Nanobody mutants against an HPt domain-containing protein

The target was an HPt domain-containing protein from Desulfurobacterium, possibly a single domain of it.

Target sequence: MFDYSMDRLDKDRIKKAALDYLLSMEFDRDTAEMIANTGVENLKENIEELIQTLNGGDFQKAADVAHTIKGILWNMGLQEEGSLFKKVQLALLDGAPEDILKGSLVKALNSISK

Starting nanobody, numbered sequentially along the chain: QVQLQESGGGLVQAGGSLRLSCAASGGTSSIFAMAWFRQAPGKAREFAAGILIAYNYKDYEDSVKGRFTISRDNAKNTMYLQMNSLKPEDTAVYYCAASEIRSGRNYRSREEYGYWGKGTQVTVSS

Co-folded model of the target and the binder:
């Protein structure tokens, strides 16, 4: 059983990084703040879904969710963190042994945690 | 190359509704923004509504806010423009456009867009 407390998610750091990234793309501040806030909430929802699908044994769906998390993170300028979730997706699609999958998941979750 | 095909234009009385579609095909995975521009007779092609796909961020020209709604079906690679409460001044050729340029500065500008459909006529009679 996979467990992740949502209060571990470092929302403030992620929002700040996203805001800095969007401002570097020349969005005005109000638009950048709205996009960053939405991105953090989408990230939260998808992490919850990832844990649910993993615990439900639906590994194809879990791989789809990991792919979505990667996209959310990359679109917020969190390139390294998104790449770790790509590794989770690939491990799920490849049917990796449980210890490999768990290791990649822990690494990815730690990258976006307090 | 991205290819865009509009449909759904036509003649409608003032107060009526139309729904435009823009089907995208080709290498669509790198599209950052899609938009509807419109060109009234004797006028320049101007931004009406747009969407930044990665962020699902939608923006509208002031004269259409509250009447037009942009949406997208990602599975079909199709963008829609629902046009309600149509007025004679909405009469124009409506163009679908797509951009791969990842910039928040000027997605309302036609110069940001490298891919264009052929346009669909919308005519709103009094």

All structures and effects reported here came from a model's prediction of the interface, and none was measured.

The first mutant carried p.Phe32Met in CDR1, where the binder's phenylalanine lay against target Met25. The change was predicted to weaken binding greatly, and the model could not place the nanobody reliably. Methionine is also hydrophobic, but its flexible chain probably made a poor substitute for a flat ring. The starting design remained the baseline.

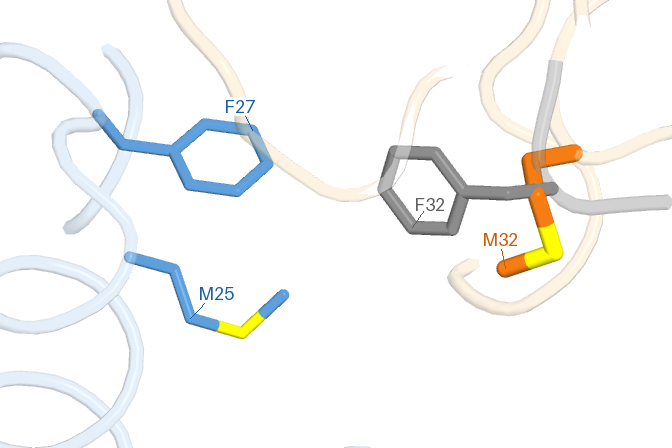
The p.Phe32Met site beside target Met25 and Phe27, with the old side chain gray, the new one orange and target residues blue. Only one of the repeated predictions is pictured each time, with dashes for its possible hydrogen bonds; a bond that most other predictions lack is treated as absent in the text.

The next mutant combined p.Tyr55Phe and p.Tyr57Ser in CDR2 with p.Arg105Gly in CDR3. Tyr55 had touched target Leu22, Phe27, Ile35 and Asn75, hydrogen bonding to the Asn75 backbone. Tyr57 had rested on target Thr31 and Met34, and Arg105 had formed a salt bridge with target Glu26. By the model, this mutant was far less likely to bind, and its placement was uncertain. A hydroxyl, a ring and a charge went together, and any of these losses could have mattered.

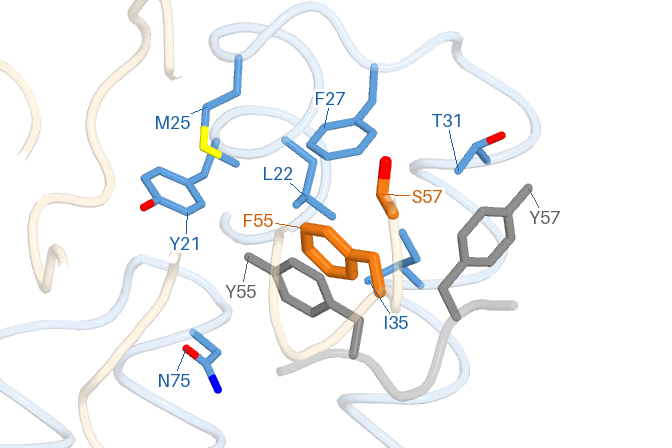
Changes p.Tyr55Phe and p.Tyr57Ser among target Tyr21, Leu22, Met25, Phe27, Thr31, Ile35 and Asn75.

Changes p.Phe32Tyr, p.Leu52Asp and p.Tyr57Trp replaced the binder residues covering target Met25, Phe27 and the Thr31/Met34 pair, respectively. Predicted binding fell sharply, and no dependable complex emerged. A carboxylate at CDR2 position 52 seemed a poor partner for the target's phenyl ring, though the two enlarged aromatics could also have contributed.

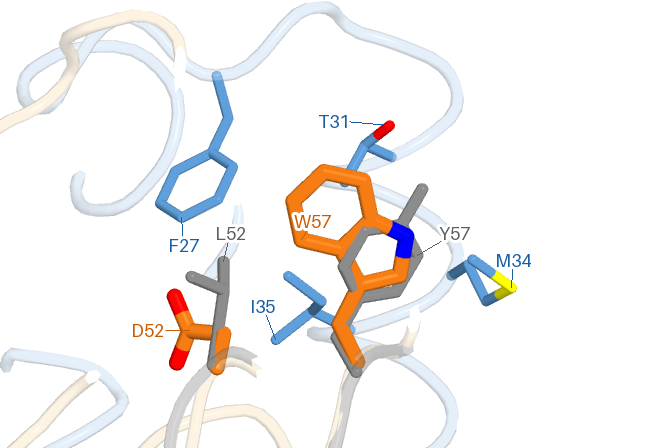
Changes p.Tyr57Trp and p.Leu52Asp, overlaid on the baseline pose near target Phe27, Thr31, Met34 and Ile35.

Another mutant joined p.Tyr55Met with p.Arg102Glu and p.Arg105Ile. Besides the hydrogen-bonding Tyr55 and the salt-bridging Arg105, it replaced CDR3 Arg102, which only grazed target Tyr21, Met25 and Asn75. The model judged it much less likely to bind and gave no trustworthy arrangement. Losing both polar anchors was a plausible cause, as was adding negative charge near target Glu26.

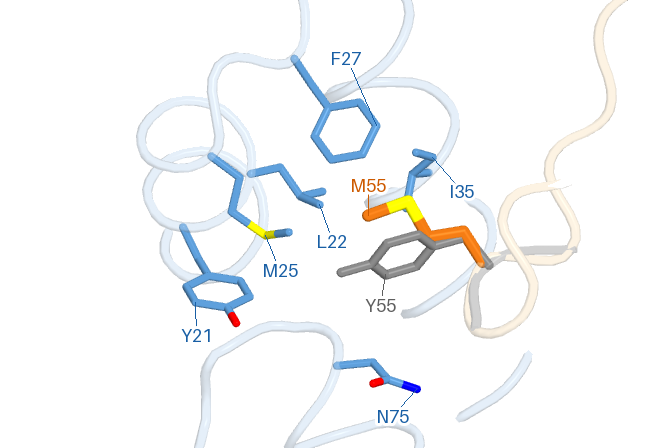
Change p.Tyr55Met, superimposed on the baseline pose with target Tyr21, Leu22, Met25, Phe27, Ile35 and Asn75.

With p.Phe32Ile, p.Tyr55Phe and p.Arg105Tyr, the binder exchanged its ring on target Met25, its hydroxyl near Asn75 and its charged partner for Glu26. The set was predicted to weaken binding, and the docking was again unreliable. All the new side chains could offer nonpolar packing, which apparently did not make up for what was removed.

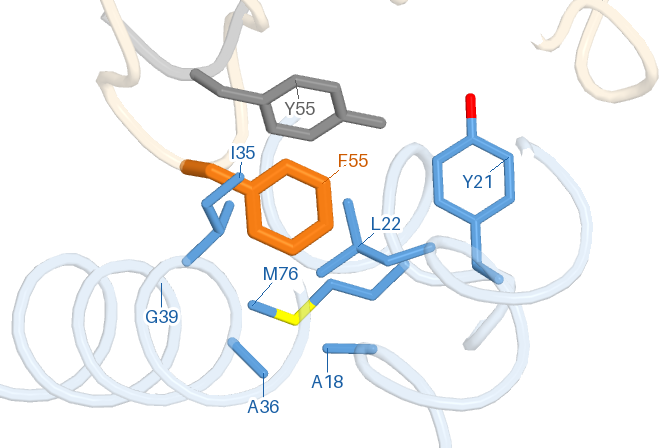
Change p.Tyr55Phe with target Ala18, Tyr21, Leu22, Ile35, Ala36, Gly39 and Met76.

Next came p.Leu52Ile, together with p.Ser103Thr and p.Glu112Leu in CDR3. Leu52 had leaned on target Phe27, Ser103 had brushed target Met25 and Glu26, and Glu112 had made no consistent contact. This mutant was more likely to bind, by the model. Ile52 stayed on Phe27, Thr103 formed a hydrogen bond to the Met25 backbone, and Leu112 still had no lasting contact. The new bond, or firmer loops from the beta-branched side chains, may have helped, but no change was tested alone. All three entered the baseline.

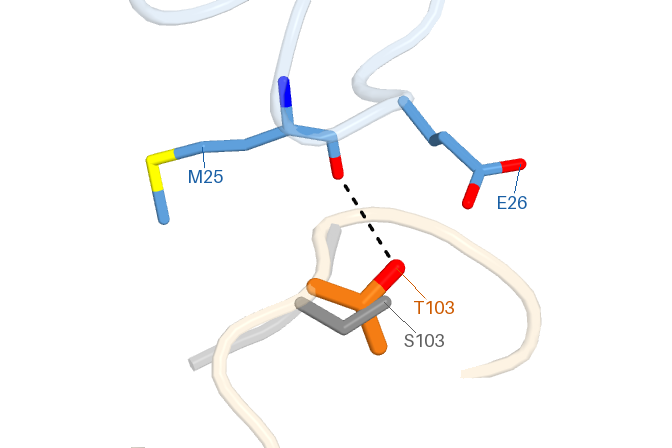
Change p.Ser103Thr beside target Met25 and Glu26.

On that baseline, p.Phe32Tyr, p.Tyr55Lys and p.Arg105Tyr were made together. Phe32 now touched both target Met25 and Phe27, while Tyr55 and Arg105 had their original contacts. A large loss of binding was predicted, with no credible pose. Lysine would bring a charge among target Leu22, Phe27 and Ile35, a likely penalty that could not be separated from the other changes.

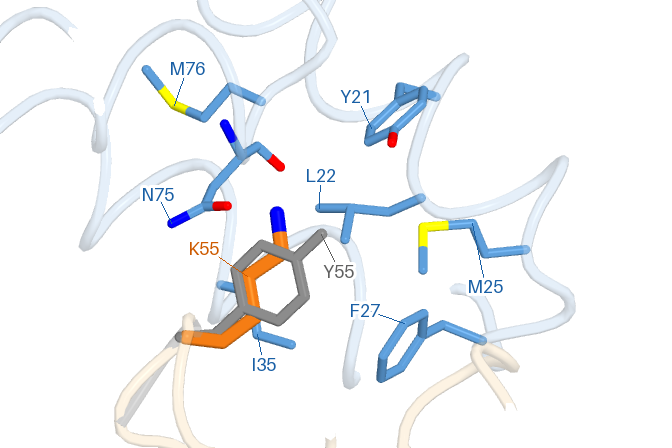
Change p.Tyr55Lys, overlaid on the baseline pose amid target Tyr21, Leu22, Met25, Phe27, Ile35, Asn75 and Met76.

The single change p.Gly104Ala added a methyl group in CDR3, where the glycine made a backbone-to-backbone hydrogen bond with target Met25. It left the nanobody far less likely to bind, by the model. The bond survived and Ala104 reached target Phe27, but binder Phe32 lost its contact with that ring. Even a methyl may have crowded the site, or the loop may have needed glycine's backbone freedom.

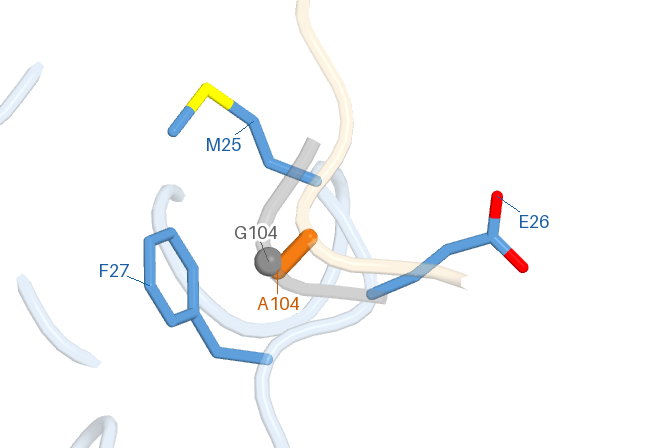
Change p.Gly104Ala next to target Met25, Glu26 and Phe27.

Change p.Arg102Pro replaced a binder arginine that made only glancing contact with target Tyr21 and Met25. It was predicted to strengthen binding greatly. Pro102 settled against Met25 and the pose shifted. Binder Ile52 gained target Ile35, the backbone of binder Ala54 hydrogen bonded to target Asn42, and binder Tyr55 reached target Ala18. In exchange, Tyr55 left target Phe27, Tyr57 left target Thr31, and Arg105 drew back from target Glu26. Proline probably stiffened CDR3 while giving Met25 a compact nonpolar neighbor. This mutant became the baseline.

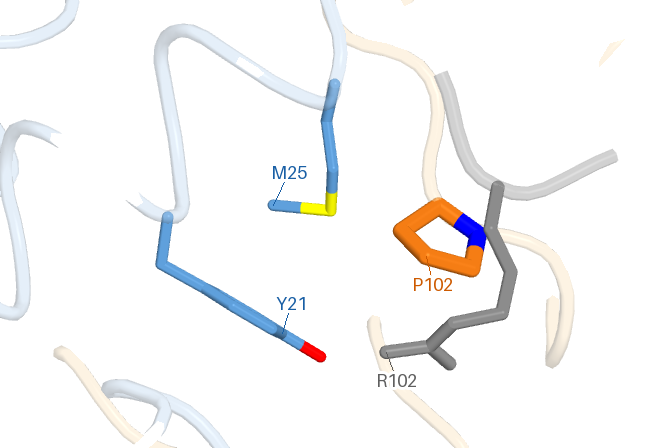
Change p.Arg102Pro with target Tyr21 and Met25.

In CDR2, p.Asn56Asp altered a residue that lay against target Asn42. The resulting mutant was much less likely to bind, by the model, which found no reliable placement. Since the two side chains are nearly the same shape, the likely cost was a partly buried charge or the loss of the amide's hydrogen-bond donor.

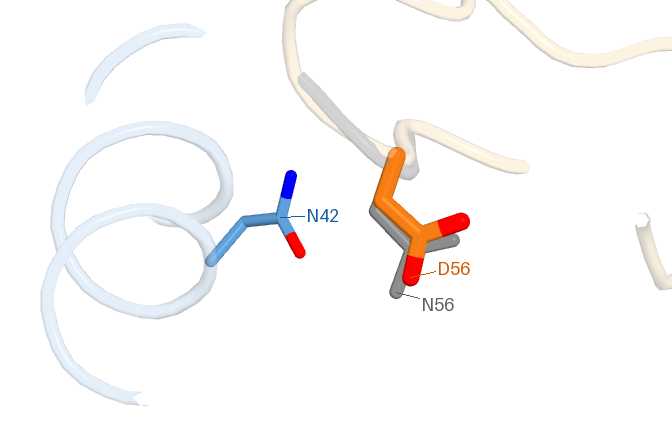
Change p.Asn56Asp, superimposed on the baseline pose beside target Asn42.

The following mutant held p.Phe32Ile, p.Tyr57Leu and p.Pro102Met. Phe32 had covered target Met25 and Phe27, Tyr57 had covered Met34 and Ile35, and Pro102 had touched Met25. The model predicted much weaker binding and left the complex unresolved. Every replacement was hydrophobic, which suggested that shape and rigidity mattered at one or more of these sites.

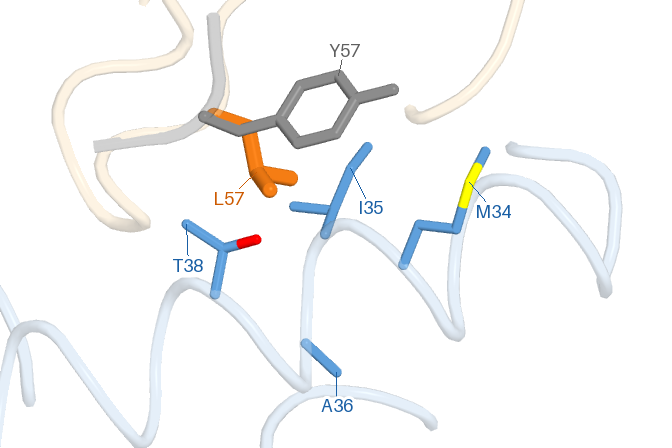
Change p.Tyr57Leu, overlaid on the baseline pose near target Met34, Ile35, Ala36 and Thr38.

Change p.Phe32Tyr was then made alone, adding a hydroxyl to the binder ring that sat on target Met25 and Phe27. That was enough for a steep drop in predicted binding, with no well-defined pose. The nonpolar site probably lacked room or a partner for the hydroxyl, which may also have burdened the earlier mutants containing Tyr32.

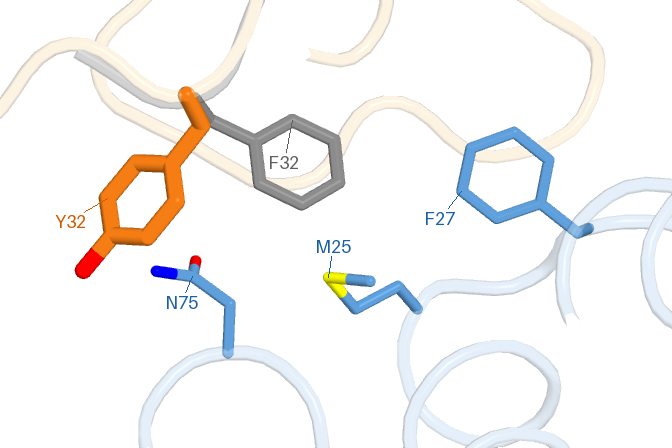
Change p.Phe32Tyr, laid onto the baseline pose with target Met25, Phe27 and Asn75.

Changes p.Phe32Leu, p.Tyr57Phe and p.Gly104Lys affected the ring on target Met25 and Phe27, the ring on Met34 and Ile35, and the glycine bonded to the Met25 backbone. Together they were predicted to weaken binding severely. Phe57 kept the tyrosine's contacts, but Leu32 had no stable contact, and Lys104 lost the backbone bond and merely skimmed target residues Met25 to Asp28. Binder Tyr55 also lost target Ala18 and Ala36. The contacts pointed toward positions 32 and 104, both already sensitive to single changes.

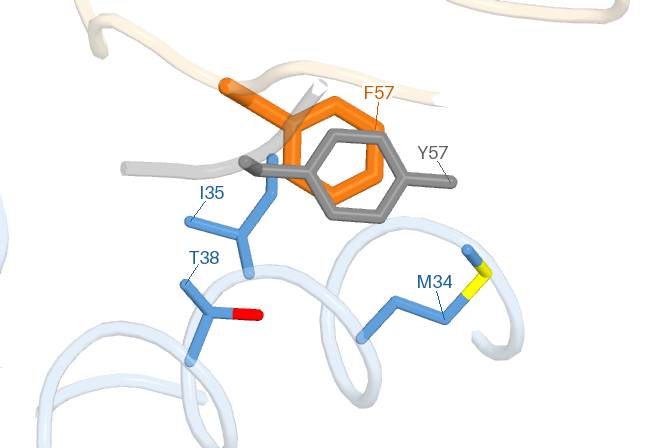
Change p.Tyr57Phe against target Met34, Ile35 and Thr38.

A CDR3 mutant combined p.Pro102Met, p.Arg105Asp and p.Tyr107Arg. Pro102 had pressed on target Met25, Arg105 now only brushed Met25 and Glu26, and Tyr107 had rested on target Phe27. Binding became far less likely, by the model, and the pose was in doubt. A looser loop, an acid near Glu26 and a charge in place of an aromatic contact were all possible causes.

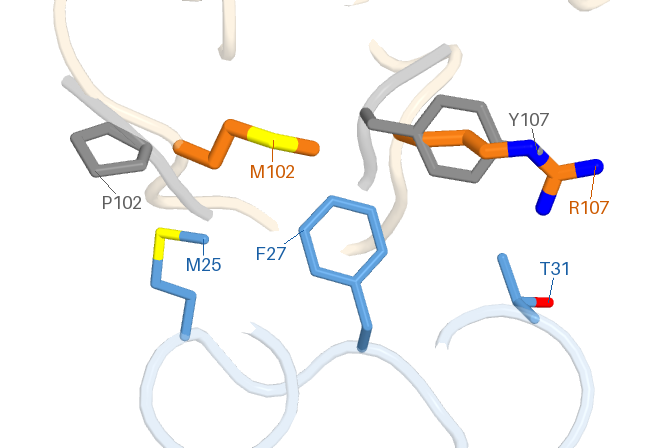
Changes p.Pro102Met and p.Tyr107Arg, overlaid on the baseline pose by target Met25, Phe27 and Thr31.

On its own, p.Tyr57Arg replaced the binder ring lying across target Met34 and Ile35. The prediction was for greatly weakened binding, without a reliable complex. That hydrophobic stretch of helix probably suited a broad ring better than a flexible, charged chain.

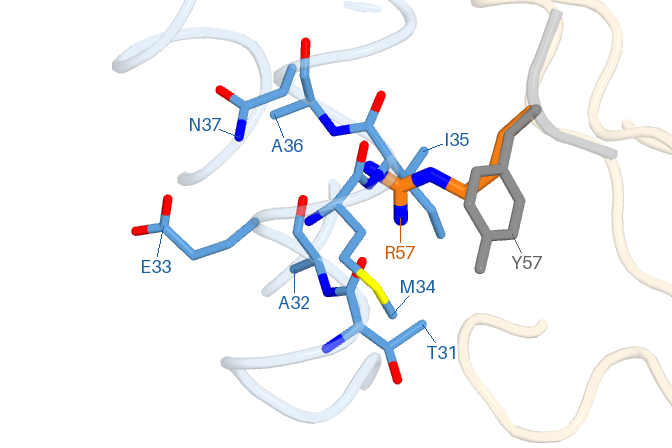
Change p.Tyr57Arg, superimposed on the baseline pose along target residues Thr31 to Asn37, including Met34 and Ile35.

Change p.Tyr55His addressed the binder residue nestled among target Ala18, Leu22, Ile35, Ala36, Gly39, Asn75 and Met76, with its hydrogen bond to the Asn75 backbone. The model rated this mutant far less likely to bind and could not dock it dependably. Shorter and more polar, histidine probably could neither fill the pocket nor reach that backbone. The earlier phenylalanine, methionine and lysine replacements had also lacked tyrosine's pairing of ring and hydroxyl.

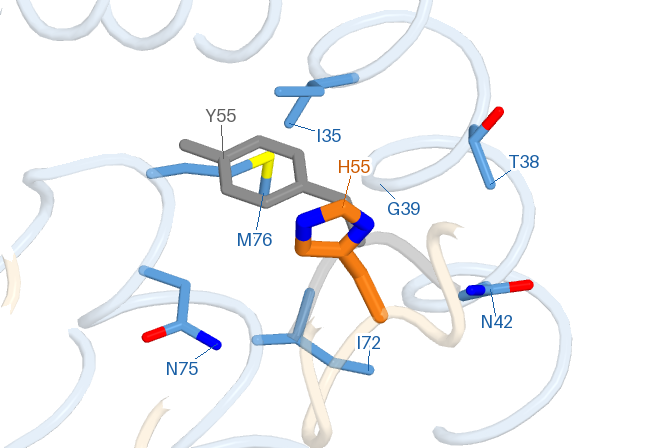
Change p.Tyr55His among target Ile35, Thr38, Gly39, Asn42, Ile72, Asn75 and Met76.

With p.Tyr107Phe, the hydroxyl was removed from a CDR3 ring touching target Phe27. Predicted binding was essentially unchanged. Phe107 made no persistent contact and binder Ile52 lost target Ile35, while binder Tyr55 gained a backbone-to-backbone hydrogen bond with target Gly39. These shifts may have balanced out, or the Tyr107 contact may have been minor. The baseline kept its tyrosine.

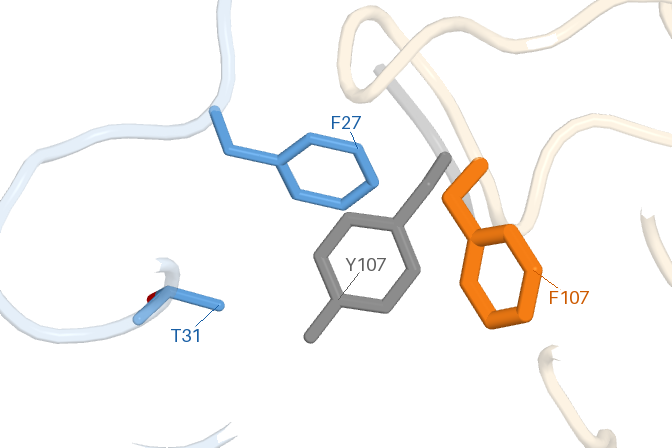
Change p.Tyr107Phe near target Phe27 and Thr31.

Change p.Arg105Asp, made alone, reversed the charge of a binder residue that only lightly touched target Met25 and Glu26. It was predicted to weaken binding markedly, and the placement became uncertain. Such light contacts did not explain the loss, but repulsion from target Glu26 and nearby Asp28 could have.

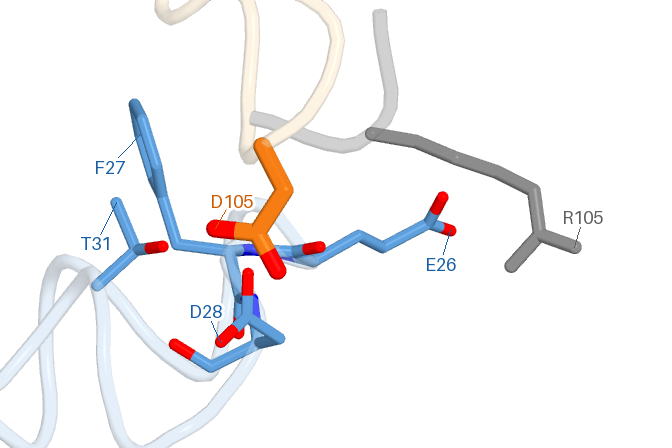
Change p.Arg105Asp, overlaid on the baseline pose near target Glu26, Phe27, Asp28 and Thr31.

The best design overall carried p.Leu52Ile, p.Arg102Pro, p.Ser103Thr and p.Glu112Leu. By the model, it was far more likely to bind than the starting nanobody, and its interface was predicted with confidence.

Final sequence: QVQLQESGGGLVQAGGSLRLSCAASGGTSSIFAMAWFRQAPGKAREFAAGIIIAYNYKDYEDSVKGRFTISRDNAKNTMYLQMNSLKPEDTAVYYCAASEIPTGRNYRSRELYGYWGKGTQVTVSS

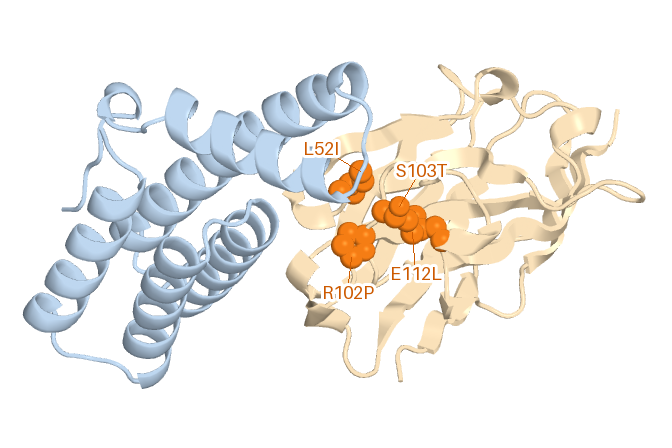
The whole final complex, with the target pale blue, the binder pale orange and side chains that differ from the start shown as orange spheres.

The predictions favored a binder that covered two mostly hydrophobic areas of this target. Between the target's helices, they favored tyrosine at binder position 55, filling the pocket around Leu22, Ile35 and Met76 and bonding to the Asn75 backbone. It was flanked by an aromatic ring at 57 on target Met34 and Ile35, and by the Ala54 backbone and a neutral Asn56 at target Asn42. Around target Met25 and Phe27, they favored phenylalanine at binder position 32, a branched hydrophobic residue at 52, proline at 102 and glycine at 104 with its backbone bond to Met25. Position 107 accepted tyrosine or phenylalanine, and the separate contributions of Ile52, Thr103 and Leu112 remained unknown.

The predictions argued against methionine or tyrosine at binder position 32, histidine at 55, arginine at 57, any added bulk at 104, and an acid at 56 or 105. Close fit appeared to matter more than hydrophobicity alone, since one extra methyl or hydroxyl near target Met25 and Phe27 was enough for a large predicted loss.